Student: The target is a coiled coil domain-containing protein from Thiotrichaceae, possibly just one domain of it. The site spans two helical stretches and nearby loops, and the binder is an antibody Fv.

Target sequence: MDTKHAYIKKMKAQLDELEANIGRYQAKADQASADAEIEYKAKVEELKEQRTEAKEWLDKVADASDDAWDSLKDGFTDAYDRMKKVFS

Starting binder: VH: QVQLQESGGDLVKPGGSLRLSCAASGFTFSDYFMNWVRQAPGKGLEWLSSISRAGKGTNYADSVKGRFTISRDNAKNSLYLQMNSLRAEDTAVYYCARDSDPYSPGDGLDYWGQGTLVTVSS VL: QSALTQPPSASGSPGQSVTISCTGTSSVFGNDYGVSWYQQHPGKAPKLMIYEVSKRPSGVPDRFSGSKSGNTASLTVSGLQAEDEADYFCSSDGDDDTLVFGGGTKLTVL

Here is the predicted structure of the unmutated complex.
Amino acid sequence: MDTKHAYIKKMKAQLDELEANIGRYQAKADQASADAEIEYKAKVEELKEQRTEAKEWLDKVADASDDAWDSLKDGFTDAYDRMKKVFS
Amino acid sequence: QVQLQESGGDLVKPGGSLRLSCAASGFTFSDYFMNWVRQAPGKGLEWLSSISRAGKGTNYADSVKGRFTISRDNAKNSLYLQMNSLRAEDTAVYYCARDSDPYSPGDGLDYWGQGTLVTVSS
Amino acid sequence: QSALTQPPSASGSPGQSVTISCTGTSSVFGNDYGVSWYQQHPGKAPKLMIYEVSKRPSGVPDRFSGSKSGNTASLTVSGLQAEDEADYFCSSDGDDDTLVFGGGTKLTVL
């Protein structure tokens, strides 16, 4: 049912949401007391790690042929599902 | 600052071959999908082909599949279109265009070259 | 042959608004694929005005807006100016990483 294009669009949407949340938590860190700042910065680093993984998967599949996509699809989907849980 | 410059358009006979080039500058060429689009005189735009950042993924319109080959040389910041078995209906201005989306083609062609004219006539 | 249908012409007076339609089949538009709009002046290359249905590239005035409802995408040009007189093309992703263009609309500013 879902094409490679459709999977890429879903991951791109999650990446956009990650970028927005990184910005939101960075702003909270900038305005926080010293104690709260540590927690907000830790959340920012967690989200940046997720962003890095999402971009790495997008990079892998962007140049993939149809045959290569068949072998990457499960890993891509697993990464997408893990990232989606960060927001739910 | 982003610049795309096509070259290689010429007059050719039906059945002939021609190779178009597109020189890119002002951006990191290897970060972008690239496209070829043509426009017959007085007509609309027709997408022809796309190529992924490293050149491993290619796609073609049915009208040119099997006759045209897109390729790129990232070391030379250059995009190519090899056109074989040319027909009169291939007469058009040929544009190269940068895709705005780094992960999939067709999401908006944000920079275009000036075009190069190919005429296929007896 | 284009799978996207545009009216061949549209017109409006300076300062007014004009909407150009782009109608596809459900197989082209029904999957929430992105829509782009291009402006082309005579003798010039096309210029991207709208992408992903409604987003504007940097440098494109906010009087250009895009929308989509069902199988019809629309480009609205408000506050019409003489330089808006041009050909306008819609485009959409096809299946399997292809791209299709509409037939184009010639906008005249009267």

Tutor: One stretch carries target His5, Ile8, Lys9 and Lys12; the other carries Leu58, Asp59, Ala62 and Asp63. Numbering is sequential along each chain, with no antibody scheme. All structures and outcomes here are computed and would need experimental confirmation.

Student: Before I order heavy-chain Y103A with light-chain D96Y, does the pair hurt binding?

Tutor: Yes, predicted binding suffers badly. Heavy-chain Tyr103 rests against target Lys12 and Leu58, while light-chain Asp96 only grazes target Thr3. The edited binder cannot be placed reliably. Losing the ring is the likelier cause, though neither edit is isolated.

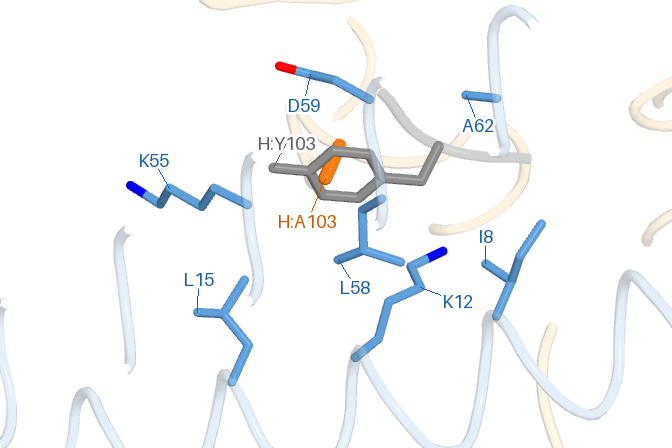
Heavy-chain Y103A is shown with the old side chain gray, the new one orange, and target residues, including Lys12 and Leu58, blue. Here and below, any dashes link polar atoms that lie close in one sampled model; the discussion ignores those that don't recur across predictions.

Student: Are heavy-chain K56V and D101G with light-chain Y33F and D93V an upgrade over the template, our best design so far?

Tutor: No, they are a predicted sideways move. Heavy-chain Gly101 loses the salt bridge to target Lys12, and Val56 loses a backbone hydrogen bond to target Asp63. Light-chain Val93 touches target His5 without the former hydrogen bond. Perhaps in compensation, light-chain Phe33 spreads onto target Ala6 and Lys9, and heavy-chain Asp107 pairs with that lysine. The template stays.

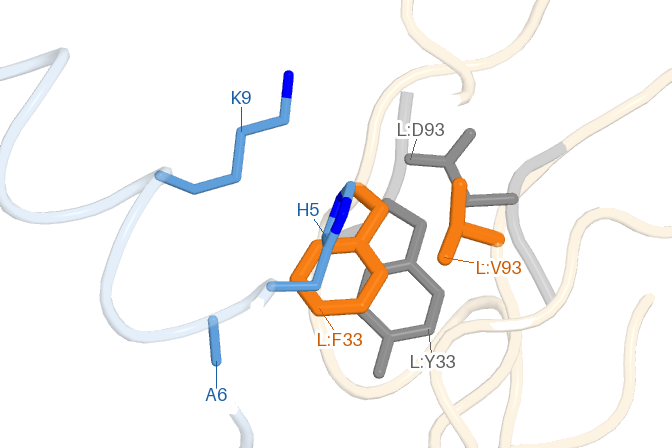
Light-chain Y33F and D93V appear beside target His5, Ala6 and Lys9.

Student: How do heavy-chain G57S and Y103W affect recognition?

Tutor: Predicted recognition improves, making this the template. In CDR-H3, Trp103 keeps tyrosine's contacts, reaches target Leu15, Lys55 and Ala62, and hydrogen-bonds to target Asp59. Its larger ring seems suited to spanning both helices. However, Ser57 in CDR-H2 adds a hydrogen bond to target Lys4, so either edit may contribute.

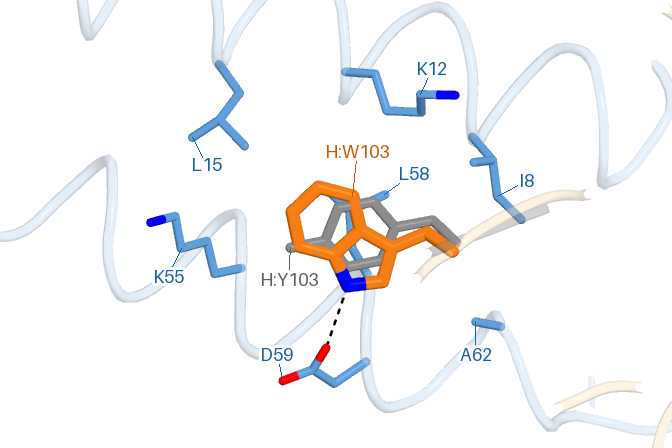
Heavy-chain Y103W is shown with target Lys12, Leu15, Lys55, Leu58, Asp59 and Ala62.

Student: If built, would heavy-chain K56H with light-chain Y33N beat the template?

Tutor: Probably not; they are predicted to be even, so neither is kept. Heavy-chain His56 hydrogen-bonds to target Asp63, as the lysine's backbone does, and light-chain Asn33 trades packing against target Lys9 for a hydrogen bond. Both positions keep their partners.

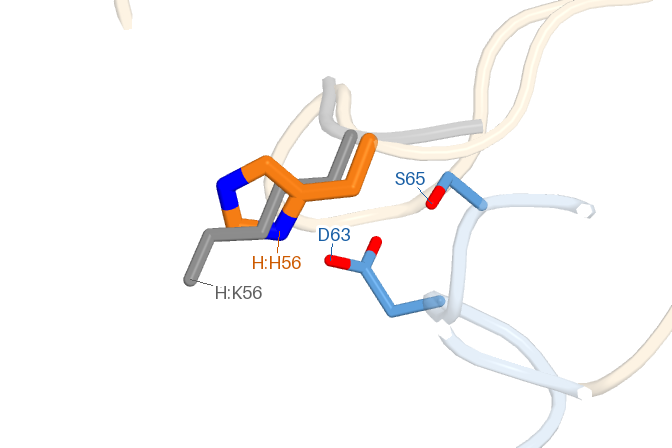
Heavy-chain K56H appears near target Asp63 and Ser65.

Student: Before heavy-chain D101L goes on the order sheet, does it hurt binding?

Tutor: Yes, predicted binding falls sharply. Leucine lies against target Ile8, Lys9 and Lys12, but the salt bridge to Lys12 disappears. The binder shifts, and heavy-chain Trp103 loses target Leu15 and Ala62. A greasy side chain seems a poor substitute beside these lysines.

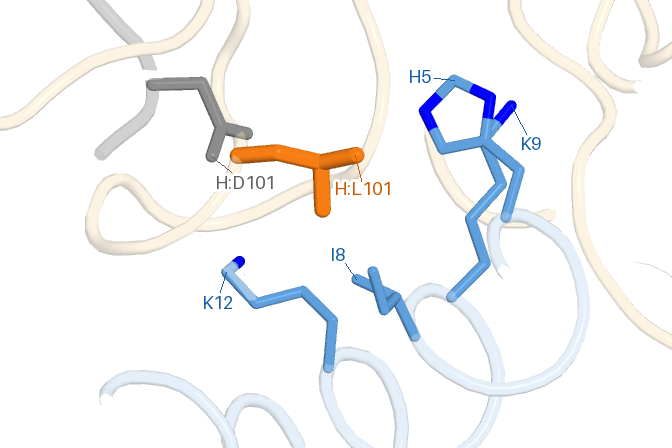
Heavy-chain D101L is shown with target Ile8, Lys9 and Lys12.

Student: Is heavy-chain S104I with light-chain Y33F an upgrade?

Tutor: Yes, it is a predicted upgrade and becomes the template. Heavy-chain Ser104 hydrogen-bonds to target Lys12, whereas isoleucine nestles against target His5, Ile8, Lys9 and Lys12, plausibly using the lysines' hydrocarbon stems. Light-chain Phe33 keeps tyrosine's contact with target Lys9. The gain belongs to the pair.

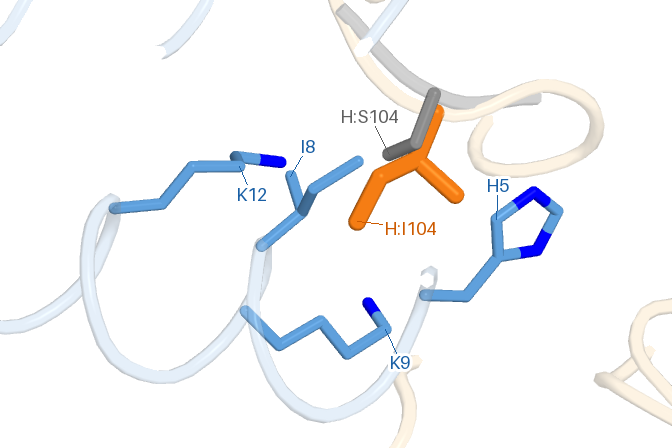
Heavy-chain S104I appears with target His5, Ile8, Lys9 and Lys12.

Student: Could you help me understand how heavy-chain A54K, S57G and T58I with light-chain D93H affect recognition?

Tutor: Modelled recognition improves, and all four enter the template. Heavy-chain Gly57 gives up serine's bond to target Lys4 for a backbone-to-backbone hydrogen bond with target Asp63, perhaps helped by glycine's flexibility. Heavy-chain Lys54 adds packing on that aspartate, while Ile58 makes no lasting contact. Light-chain His93 packs against and hydrogen-bonds to target His5, where aspartate only skims target Lys9. Their individual shares are unknown.

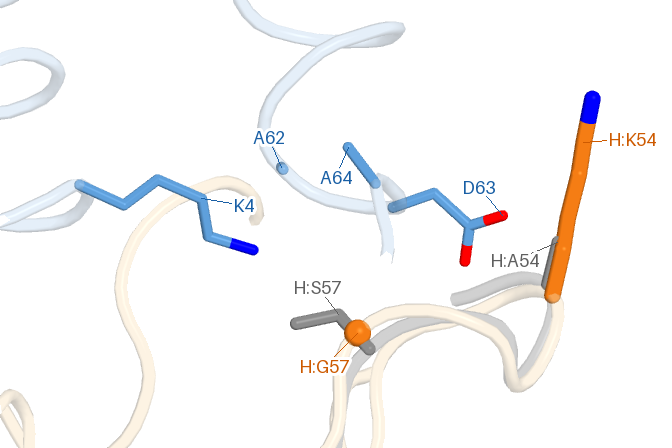
Heavy-chain S57G and A54K are shown near target Lys4 and Asp63.

Student: Would a design with heavy-chain G57D and I104T plus light-chain F33R and H93N beat the template?

Tutor: Probably not; it is predicted to fall far short. Heavy-chain Asp57 swaps the bond with target Asp63 for a salt bridge to target Lys4, and the smaller Thr104 loses target Lys9 and Lys12. Light-chain Arg33 and Asn93 hardly reach the target. Thinner packing around target His5 and Lys9 may outweigh the new charge pair.

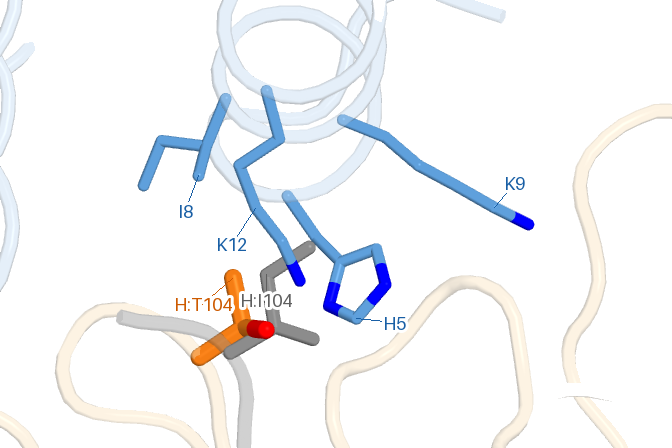
Heavy-chain I104T appears beside target His5, Ile8, Lys9 and Lys12.

Student: Before I order heavy-chain I104Y with light-chain F33R, does binding suffer?

Tutor: Yes, severely, in the prediction. Heavy-chain Tyr104 keeps target His5 and Ile8 but misses both lysines, and light-chain Arg33 loses all of phenylalanine's steady contacts. Target Lys9 may repel arginine, although either edit could be responsible.

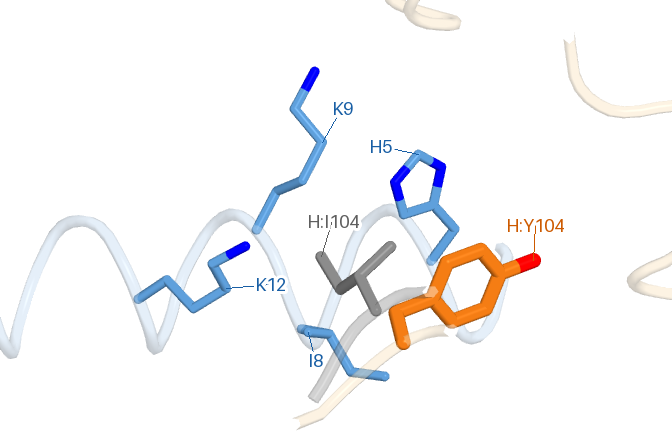
Heavy-chain I104Y is shown with target His5, Ile8, Lys9 and Lys12.

Student: Are heavy-chain G57H and W103K an upgrade?

Tutor: No, they are a steep predicted downgrade, with no dependable bound arrangement. The edits replace both the glycine bonded to target Asp63 and the ring spanning the helices. Lysine probably also sits poorly between target Lys12 and Lys55.

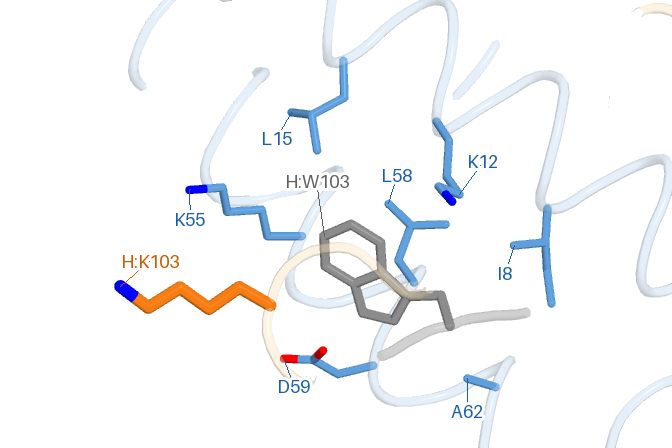
Heavy-chain W103K is laid onto the template's pose near target Lys12, Lys55 and Leu58.

Student: What does light-chain F33Y alone do to recognition?

Tutor: Predicted recognition suffers. Phenylalanine in this CDR-L1 position covers target His5, Ala6 and Lys9, whereas tyrosine keeps only His5. Light-chain Asp97 also leaves target Thr3 and approaches the like-charged target Asp66. The added hydroxyl seems to disturb this template's fit.

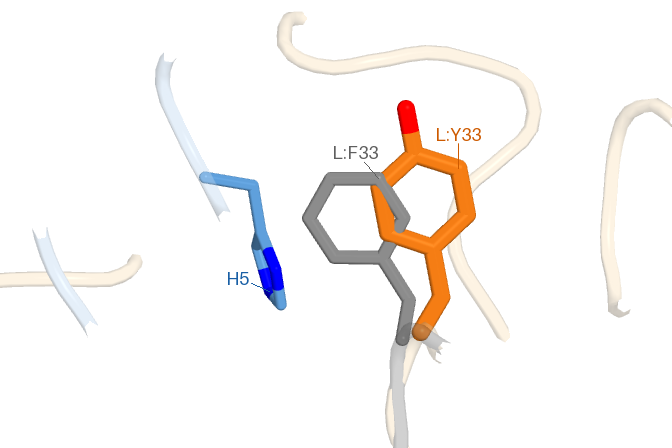
Light-chain F33Y appears beside target His5, with the old binder laid onto the new pose.

Student: Assuming heavy-chain F33D with D101K were built, would it beat the template?

Tutor: Probably not; expected binding is far poorer, and no trustworthy pose emerges. Heavy-chain Phe33, in CDR-H1, normally leans on target Ala62, and Asp101 pairs with target Lys12. The edits put charge at a nonpolar contact and reverse a complementary charge; both could hurt.

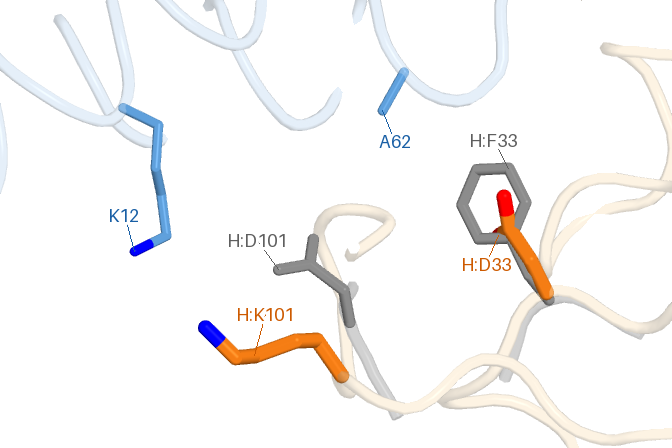
Heavy-chain D101K and F33D are shown with target Lys12 and Ala62.

Student: Before I order heavy-chain D101R alone, does it hurt binding?

Tutor: Yes, predicted binding suffers greatly, again without a reliable placement. Reversing this charge is enough by itself, presumably because attraction to target Lys12 becomes repulsion.

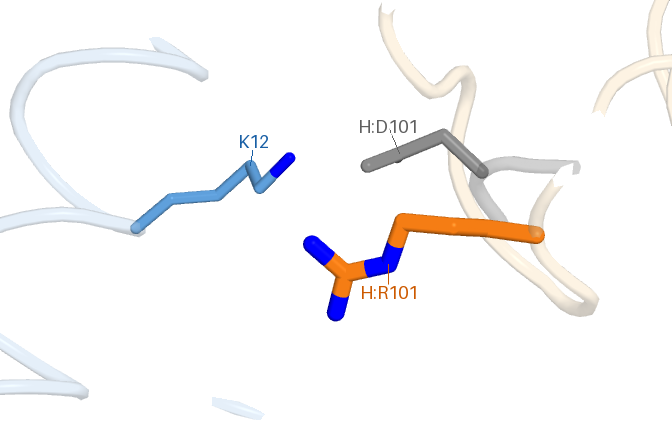
Heavy-chain D101R is laid onto the template's pose beside target Lys12.

Student: Is heavy-chain W103Y an upgrade?

Tutor: No, it is a computed sideways move, so tryptophan stays. Tyrosine loses target Leu15, Lys55 and the hydrogen bond to Asp59, but still covers target Lys12, Leu58, Asp59 and Ala62. In this template, either ring apparently suffices.

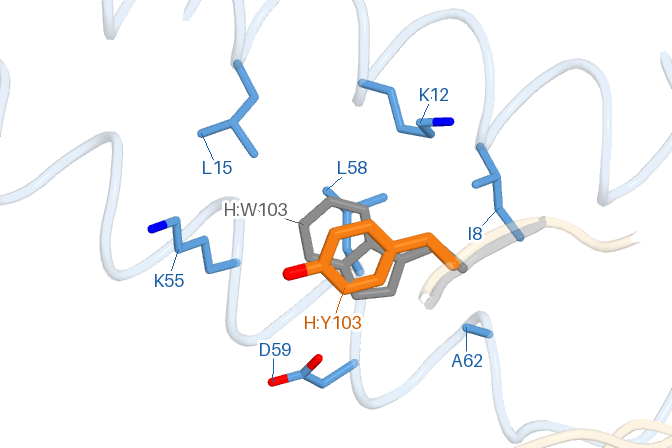
Heavy-chain W103Y appears with target Lys12, Leu58, Asp59 and Ala62.

Student: How does recognition respond to heavy-chain G57D and P105A with light-chain F33Y and D96S?

Tutor: It is predicted to suffer heavily. Heavy-chain Asp57 bonds to target Lys4 and His5 instead of Asp63, and Ala105 loses proline's contact with target His5. Light-chain Tyr33 retains only target Lys9, and Ser96 loses a glancing touch on target Thr3. F33Y is unfavorable alone, but the others' effects cannot be separated.

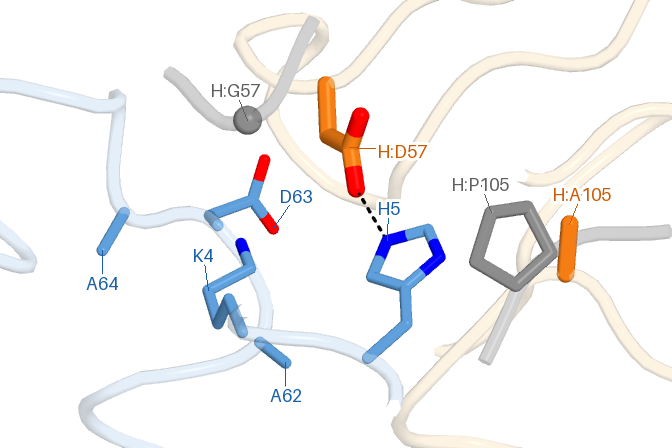
Heavy-chain G57D and P105A are shown near target Lys4, His5 and Asp63.

Student: Would heavy-chain S52K with light-chain D97S outdo the template?

Tutor: Probably not; it falls far short in the prediction. Heavy-chain Lys52 reaches target Asp66 but sits near the positive target Lys4. Serine's hydrogen bond to target Asp63 goes, as do those from the backbone of heavy-chain residues 54 to 56, suggesting that lysine pries the loop away. Light-chain Ser97 also loses aspartate's bonds to target Thr3, Lys4 and His5.

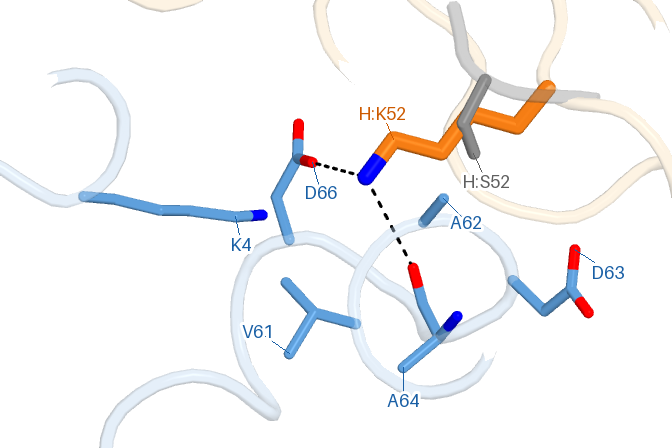
Heavy-chain S52K appears with target Lys4, Asp63, Ala64 and Asp66.

Student: Before I put heavy-chain L109F on the order sheet, does it hurt binding?

Tutor: No, it actually helps predicted binding and joins the template. Neither side chain steadily touches the target, so direct contacts do not explain this. Heavy-chain Trp103 gains packing on target Asp59, and heavy-chain Asp107 gains a salt bridge to target Lys9, so phenylalanine may support CDR-H3 from behind.

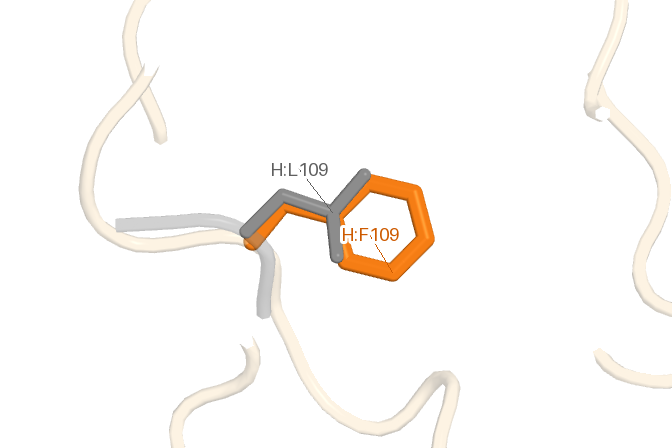
Heavy-chain L109F is shown with no target residue close enough to draw.

Student: Are heavy-chain K56V, G57I and D101G with light-chain D97T an upgrade?

Tutor: No, they are a large predicted downgrade. Heavy-chain Val56 and Ile57 pack around target Asp63, but glycine's backbone bond to it is lost. Heavy-chain Gly101 gives up target Lys12, and light-chain Thr97 releases target Thr3 and His5. Since K56V and D101G also occur in an earlier neutral design, suspicion falls on G57I and D97T, though the templates differ.

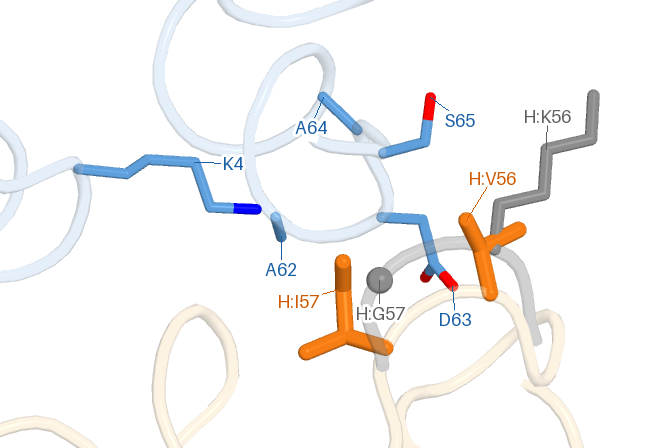
Heavy-chain G57I and K56V appear beside target Asp63, Ala64 and Ser65.

Student: Which design comes out best overall?

Tutor: It carries heavy-chain A54K, T58I, Y103W, S104I and L109F with light-chain Y33F and D93H, and heavy-chain position 57 is back to glycine. Its predicted binding is far better than the starting binder's, and its interface is modelled with confidence.

Its sequence is: VH: QVQLQESGGDLVKPGGSLRLSCAASGFTFSDYFMNWVRQAPGKGLEWLSSISRKGKGINYADSVKGRFTISRDNAKNSLYLQMNSLRAEDTAVYYCARDSDPWIPGDGFDYWGQGTLVTVSS VL: QSALTQPPSASGSPGQSVTISCTGTSSVFGNDFGVSWYQQHPGKAPKLMIYEVSKRPSGVPDRFSGSKSGNTASLTVSGLQAEDEADYFCSSHGDDDTLVFGGGTKLTVL

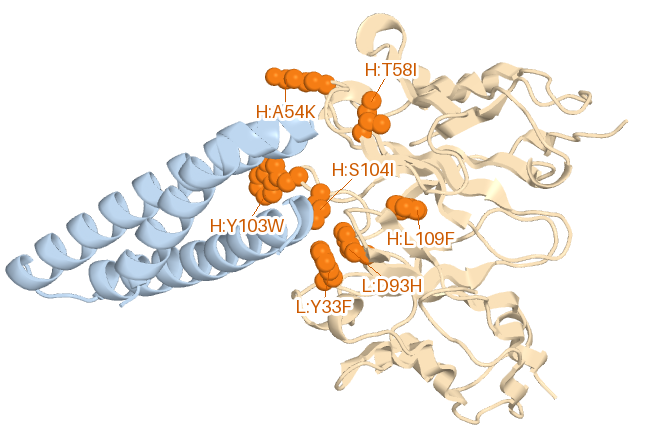
The whole complex shows the target pale blue, the binder pale orange, and side chains that differ from the start as orange spheres.

Student: So what does this target want from a binder?

Tutor: The predictions favor a heavy-chain CDR-H3 with tryptophan or tyrosine at 103 across both helices, isoleucine at 104, and phenylalanine at 109 behind the interface. Aspartates at heavy-chain 101 and 107 complement target Lys12 and Lys9. Around target Asp63, they favor small heavy-chain residues, Ser52 and Gly57, in a loop that bonds largely through its backbone. Around target His5, they favor light-chain Phe33, His93 and the hydrogen-bonding Asp97.

They most clearly disfavor leucine or positive charge at heavy-chain 101 and, in the later template, tyrosine at light-chain 33. With less certainty, because the edits come in groups, they also argue against losing the ring at heavy-chain 33 or 103, adding bulk at heavy-chain 52 or 57, placing arginine at light-chain 33, or replacing light-chain Asp97.